Scientist: The target is bacterial peptide deformylase: MYLIHRPSERYPQAPEMDPTLMINPSFEPLSETQEKDWEGCLSIPGIRAKVPRYTQIKVSYTDTLGKLVEQTLDGFVARVFQHEYDHLDGLVYLDRVENNRDIISEQEFAKE

The starting nanobody, numbered sequentially along its chain, is: EVQLVESGGGLVQAGGSLRLSCVASGITLGNSYQAWYRQPPGNERDWVATIYNGYPGEADSVKGRFTVSRDNAKNTLYLQMNSLEPEDTATYYCWDLRNGIWGQGTLVTVSS

All structures and binding outcomes here are predictions from modeled complexes, not measurements.

Do Y55W and L97T improve binding? The binder's Tyr55, in CDR2, packs against target Ile103 and hydrogen-bonds to the Asn100 backbone. Its Leu97, in CDR3, touches target Ile44.

Colleague: No, predicted binding is worse. The variant has no reliable placement on the target, so its contacts are unknown. Tryptophan lacks tyrosine's hydroxyl and threonine offers less hydrophobic surface than leucine; either could matter. The starting design remains the parent.

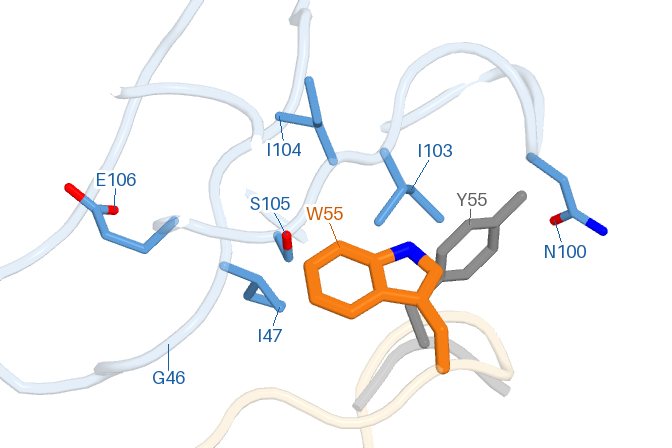
Y55W overlaid on the parent's pose near target Asn100 and Ile103, with the old side chain gray, the new one orange and target residues blue. These views use one predicted model apiece and draw its polar contacts as dashes; the text goes by what most predictions agree on, which may be fewer bonds.

Scientist: What would you expect from Y55H with G57D? Gly57, also in CDR2, only grazes target Gly46.

Colleague: Expect weaker binding, again without a trustworthy pose. Histidine may not reproduce Tyr55's contacts, and aspartate may put a poorly accommodated charge beside Gly46. Neither is kept.

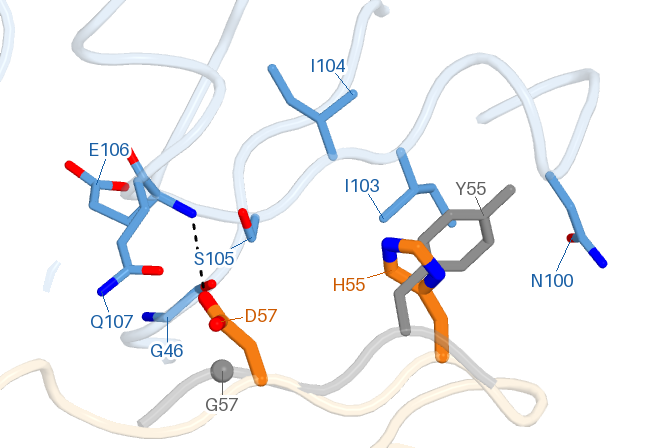
Y55H and G57D with target Gly46, Asn100 and Ile103.

Scientist: Tighter or looser after Y33M and L97Y? Leu97 meets Ile44, while Tyr33, in CDR1, lies against target Ile44, Pro45, Ile47 and Leu94 and hydrogen-bonds to the Pro45 backbone.

Colleague: Looser, by prediction, and the docking is uncertain. Methionine is hydrophobic but probably cannot replace both a flat ring and a hydrogen bond. Tyrosine at 97 could also be too bulky. The parent stays.

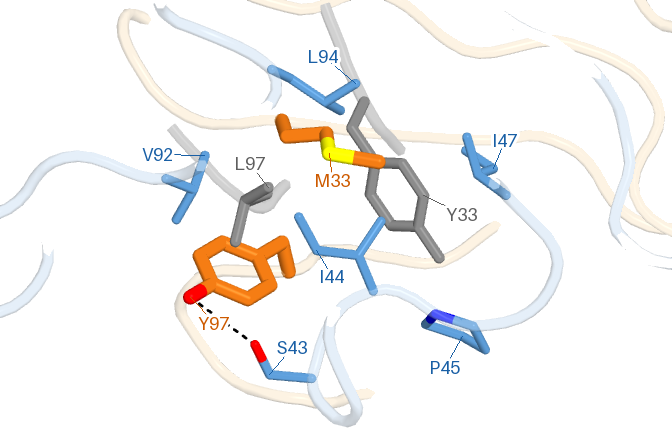
Y33M and L97Y with target Ile44, Pro45, Ile47 and Leu94.

Scientist: Are Y52K and L97F likely to hurt? Tyr52, in CDR2, rests on target Ile47, Leu94 and Ile103, and Leu97 on Ile44.

Colleague: Yes, they are predicted to hurt, so both are dropped. No convincing complex emerges. Burying lysine's charge among aliphatic side chains is a plausible cost, though the phenylalanine may contribute.

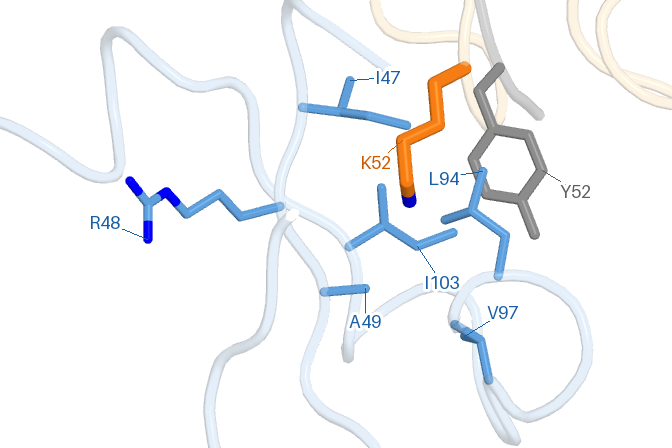
Y52K overlaid on the parent's pose near target Ile47, Leu94 and Ile103.

Scientist: Does Y33L with Y52F help? Both tyrosines contact target Ile47 and Leu94.

Colleague: No, modeled binding falls, and the variant is set aside without a dependable pose. Phenylalanine preserves the ring at 52, whereas leucine gives up ring and hydrogen bond at 33. That makes Y33L the likelier cause, though the pair cannot prove it.

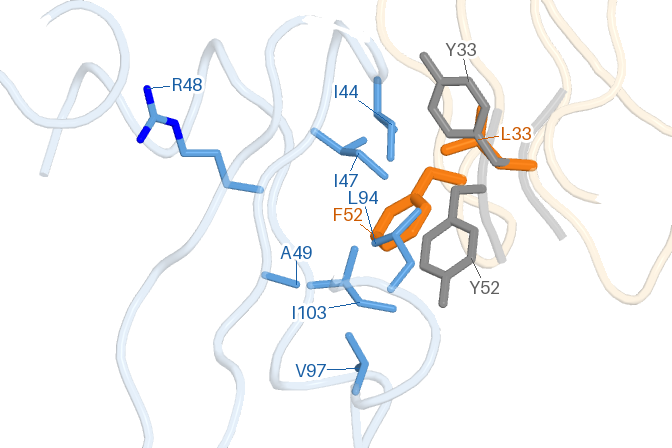
Y52F and Y33L overlaid on the parent's pose near target Ile44, Ile47, Leu94 and Ile103.

Scientist: What about Y33K and Y55W, replacing the tyrosines that hydrogen-bond to the target backbone at Pro45 and Asn100?

Colleague: Expect weaker binding; the parent is unchanged. The binder's position is unresolved, but lysine would bring charge onto a hydrophobic patch. Y55W has also appeared in another weaker variant, so either could be responsible.

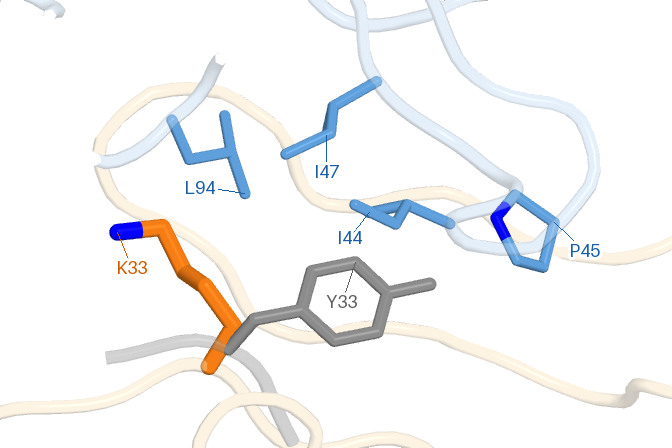
Y33K overlaid on the parent's pose near target Ile44, Pro45, Ile47 and Leu94.

Scientist: Tighter or looser with Y33E and Y55L, at those same backbone-bonding positions?

Colleague: Looser in the prediction, with no credible pose, and neither carries forward. Glutamate probably suits the nonpolar patch no better than lysine, and leucine's side chain cannot hydrogen-bond to Asn100.

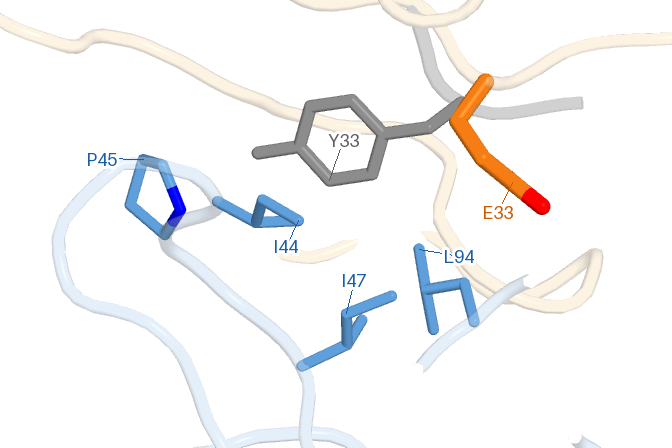
Y33E overlaid on the parent's pose near target Ile44, Pro45, Ile47 and Leu94.

Scientist: Would Y33P and L97I harm the interaction? Both original residues touch target Ile44.

Colleague: Yes, the prediction is weaker and the placement unreliable, so the parent stands. Proline removes the aromatic ring and may distort CDR1. Isoleucine is a milder replacement, but its own effect is unknown.

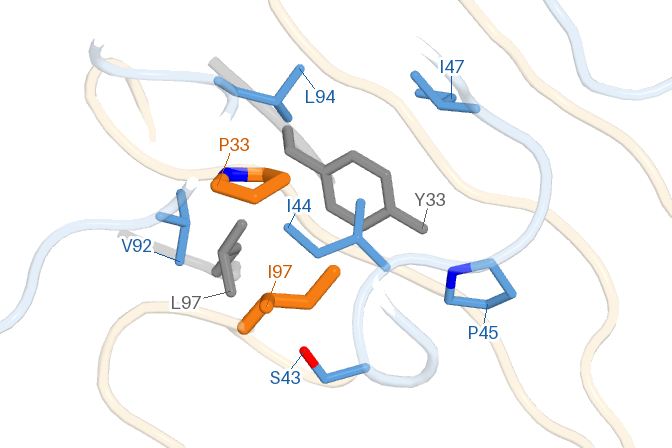
Y33P and L97I with target Ile44, Pro45 and Leu94.

Scientist: Does Y52L with N53Q improve binding? Tyr52 covers target Ile47, Leu94 and Ile103. Its CDR2 neighbor Asn53 touches Ile103 and hydrogen-bonds to target Asn100.

Colleague: No, computed binding drops, with no well-defined complex. Leucine may cover the patch less fully than a ring, and glutamine's extra length may misplace the amide. Both are discarded.

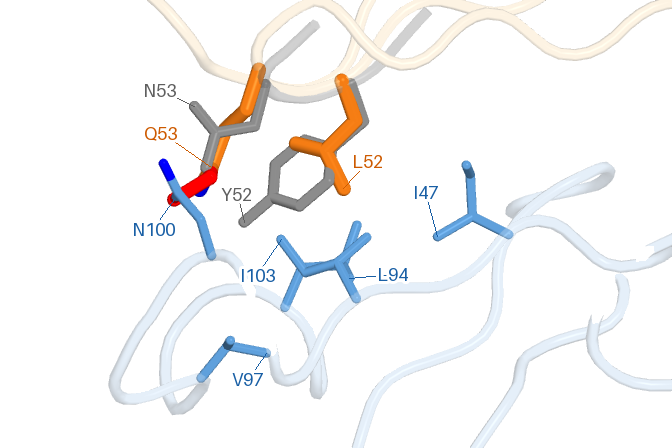
Y52L and N53Q with target Ile47, Leu94, Asn100 and Ile103.

Scientist: What would you expect from Y33L and T50Y? Like Tyr33, Thr50 in CDR2 hydrogen-bonds to the target's Pro45 backbone.

Colleague: Expect weaker binding, so we keep the parent. There is no firm pose to inspect, but both bonds to Pro45 are at risk, and tyrosine may not fit in threonine's space.

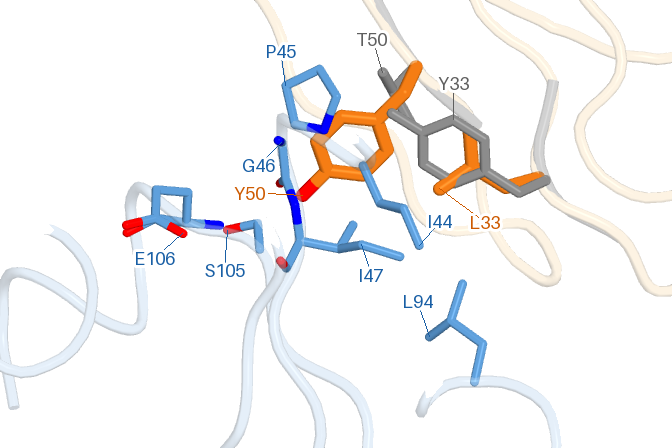
Y33L and T50Y overlaid on the parent's pose near target Pro45, Gly46 and Ile47.

Scientist: Tighter or looser after Y52F and N53Y? Both original residues touch target Ile103, and Asn53 bonds to Asn100.

Colleague: Much tighter, as predicted, and this becomes the parent. Phe52 retains the contacts with target Ile47, Leu94 and Ile103. Tyr53 gives up the hydrogen bond but packs against Asn100 and Ile103, and the binder's Tyr55 now packs against Asn100 too. Broader ring contact and a less polar residue at 52 may both help. Since Y52F also appeared in a weaker variant, its partner evidently matters.

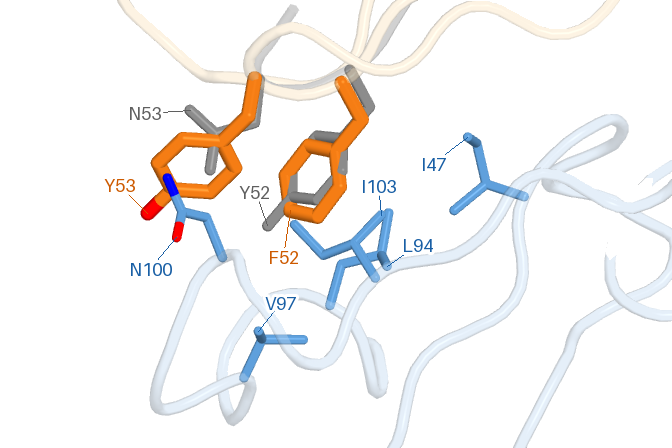
Y52F and N53Y with target Ile47, Leu94, Asn100 and Ile103.

Scientist: Are Y53F and G57A likely to hurt? Tyr53 lies against target Asn100 and Ile103, and Gly57 just brushes Gly46.

Colleague: No, they are predicted to help, giving a new parent. Phe53 keeps those neighbors, and Ala57 packs against Gly46. The binder's Phe52 now reaches target Val97, while Tyr55 leaves Asn100, touches Ile104 and hydrogen-bonds to the Ser105 backbone. Alanine's methyl may fill a small gap and help reseat the loop, but the replacements cannot be credited separately.

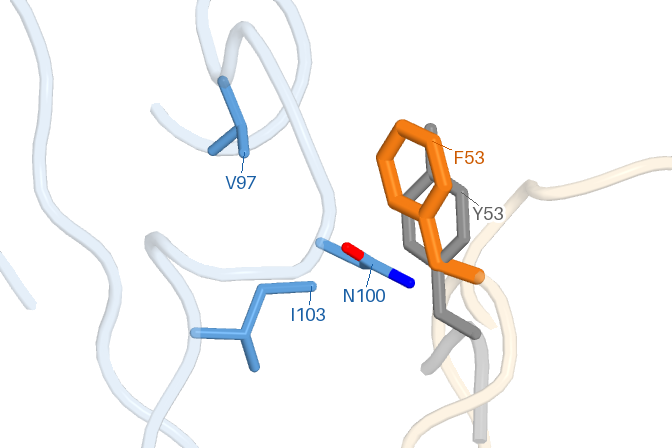
Y53F with target Val97, Asn100 and Ile103.

Scientist: Do F53R and A57G improve binding? Phe53 contacts target Asn100 and Ile103, and Ala57 contacts Gly46.

Colleague: No, predicted binding stays about the same, and the parent is retained. Arg53 packs against target Val97, Asn100 and Ile103 and hydrogen-bonds to the Val97 backbone. Gly57 only skims Gly46 and Ser105. The binder's Phe52 loses Val97, its Tyr55 returns from Ile104 and Ser105 to Asn100, and its Lys63 comes near the like-charged target Lys111. The gains and losses may cancel.

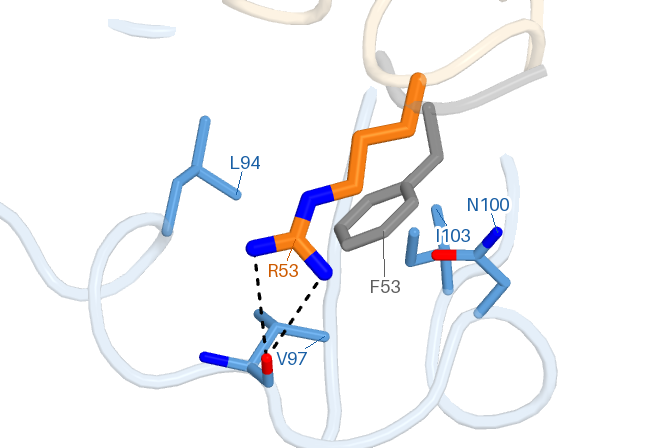
F53R with target Val97, Asn100 and Ile103.

Scientist: What would you expect from F52L and A57I? Phe52 spans target Ile47, Leu94, Val97 and Ile103, and Ala57 sits against Gly46.

Colleague: Expect much weaker binding, with no reliable pose. Leucine again removes the ring at 52, and branched isoleucine may be too large beside Gly46. Hydrophobicity alone seems insufficient, and neither is kept.

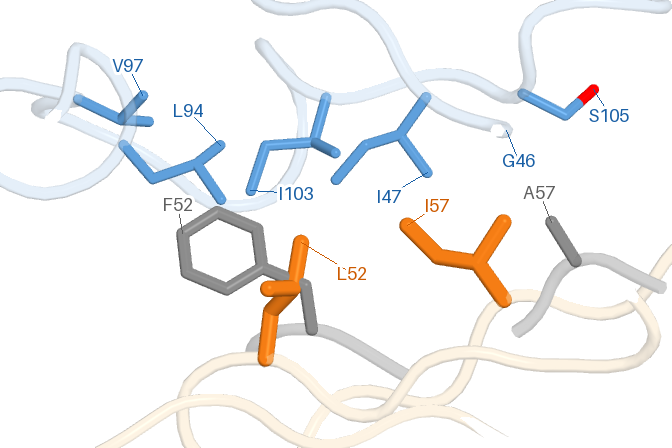
F52L and A57I with target Gly46, Ile47, Leu94, Val97 and Ile103.

Scientist: Tighter or looser with Y33F and F52W? Both original rings touch target Ile47 and Leu94, and Tyr33 bonds to the Pro45 backbone.

Colleague: Far looser in the prediction, and the docking is doubtful, so the parent stays. Phenylalanine lacks the hydroxyl that presumably makes the Pro45 bond, and tryptophan may overfill the space at 52. Either could undo the fit.

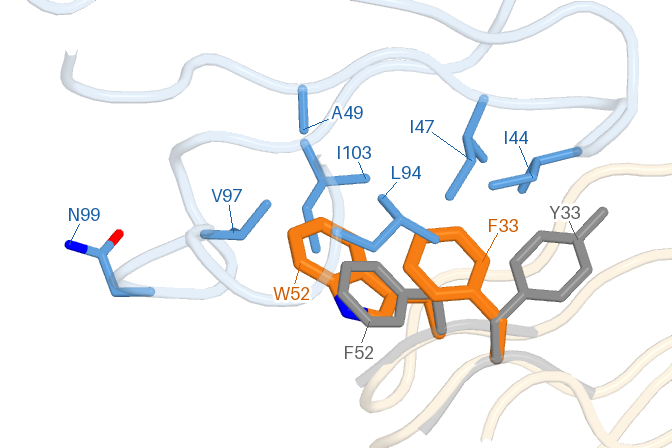
Y33F and F52W overlaid on the parent's pose near target Ile44, Ile47, Leu94 and Ile103.

Scientist: Would F52Y and F53N hurt? They restore the starting residues where phenylalanines now contact target Ile47, Leu94, Val97, Asn100 and Ile103.

Colleague: Yes, modeled binding weakens, and both phenylalanines stay. Tyr52 gains a hydrogen bond to the Leu94 backbone but loses Val97. Asn53 bonds to Asn100 but no longer packs against it or Ile103. Here the added hydrogen bonds apparently do not repay the lost packing.

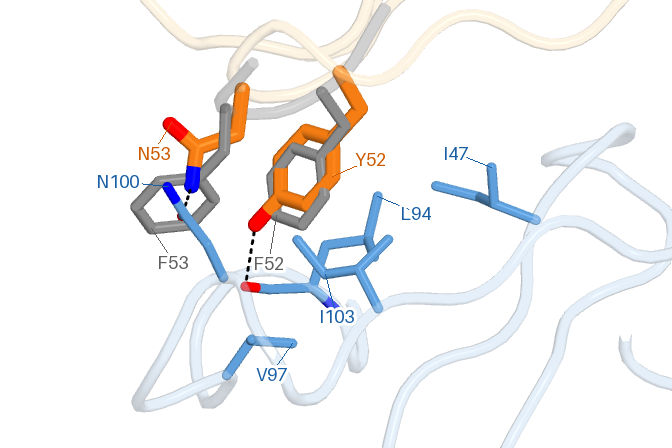
F52Y and F53N with target Leu94, Val97, Asn100 and Ile103.

Scientist: Do F53Y and Y55T improve binding? Phe53 meets target Asn100 and Ile103. Tyr55 touches Ile47, Ile103, Ile104 and Ser105 and bonds to the Ser105 backbone.

Colleague: Yes, predicted binding goes up, and both carry forward. Tyr53 and Thr55 keep the same packing partners, while the Ser105 hydrogen bond disappears. The contacts don't explain the gain, but they suggest position 55 can do without a large ring in this background.

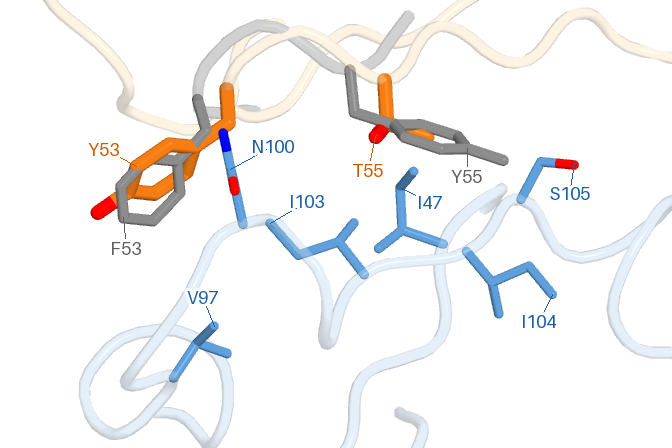
F53Y and Y55T with target Ile47, Asn100, Ile103, Ile104 and Ser105.

Scientist: Which design is best overall?

Colleague: That last variant, which carries Y52F, N53Y, Y55T and G57A relative to the start. It is predicted to bind far better, with moderate confidence in the modeled interface. Its sequence is: EVQLVESGGGLVQAGGSLRLSCVASGITLGNSYQAWYRQPPGNERDWVATIFYGTPAEADSVKGRFTVSRDNAKNTLYLQMNSLEPEDTATYYCWDLRNGIWGQGTLVTVSS

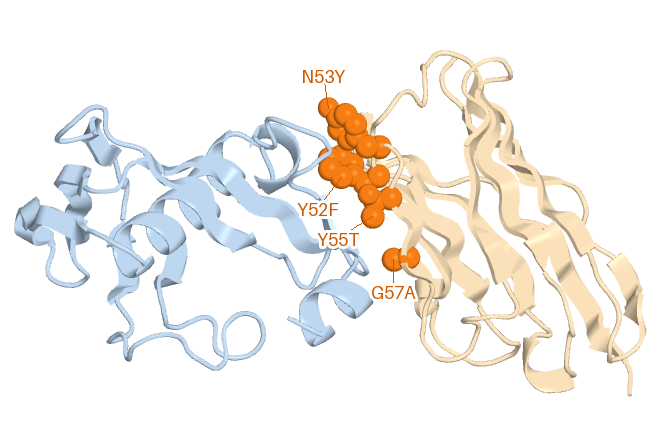
The final complex, with the target pale blue, the binder pale orange and side chains that differ from the start as orange spheres.

Scientist: What does this target want from a binder?

Colleague: The predictions favor close packing over its hydrophobic surface, anchored by hydrogen bonds to the Pro45 backbone. The binder's Tyr33 and Thr50 supply those bonds, and Tyr33 also covers target Ile44, Pro45, Ile47 and Leu94. Around them, Leu97 touches target Ile44, framework Trp47 lies against Pro45 and Gly46, and framework Lys63 hydrogen-bonds to Gln107.

In CDR2, they favor phenylalanine at 52 against target Ile47, Leu94, Val97 and Ile103, and an aromatic ring at 53 against Asn100 and Ile103, although arginine is tolerated there alongside Gly57. Compact threonine suits 55, beside the target's Ile103 to Ser105 strand, when paired with Tyr53. Small alanine suits 57, beside Gly46.

They disfavor replacing Tyr33, Thr50 or Leu97, putting lysine, leucine or tryptophan at 52, tryptophan, histidine or leucine at 55, and aspartate or isoleucine at 57. Every replacement came paired with another, so these preferences are inferences about combinations rather than verdicts on single residues.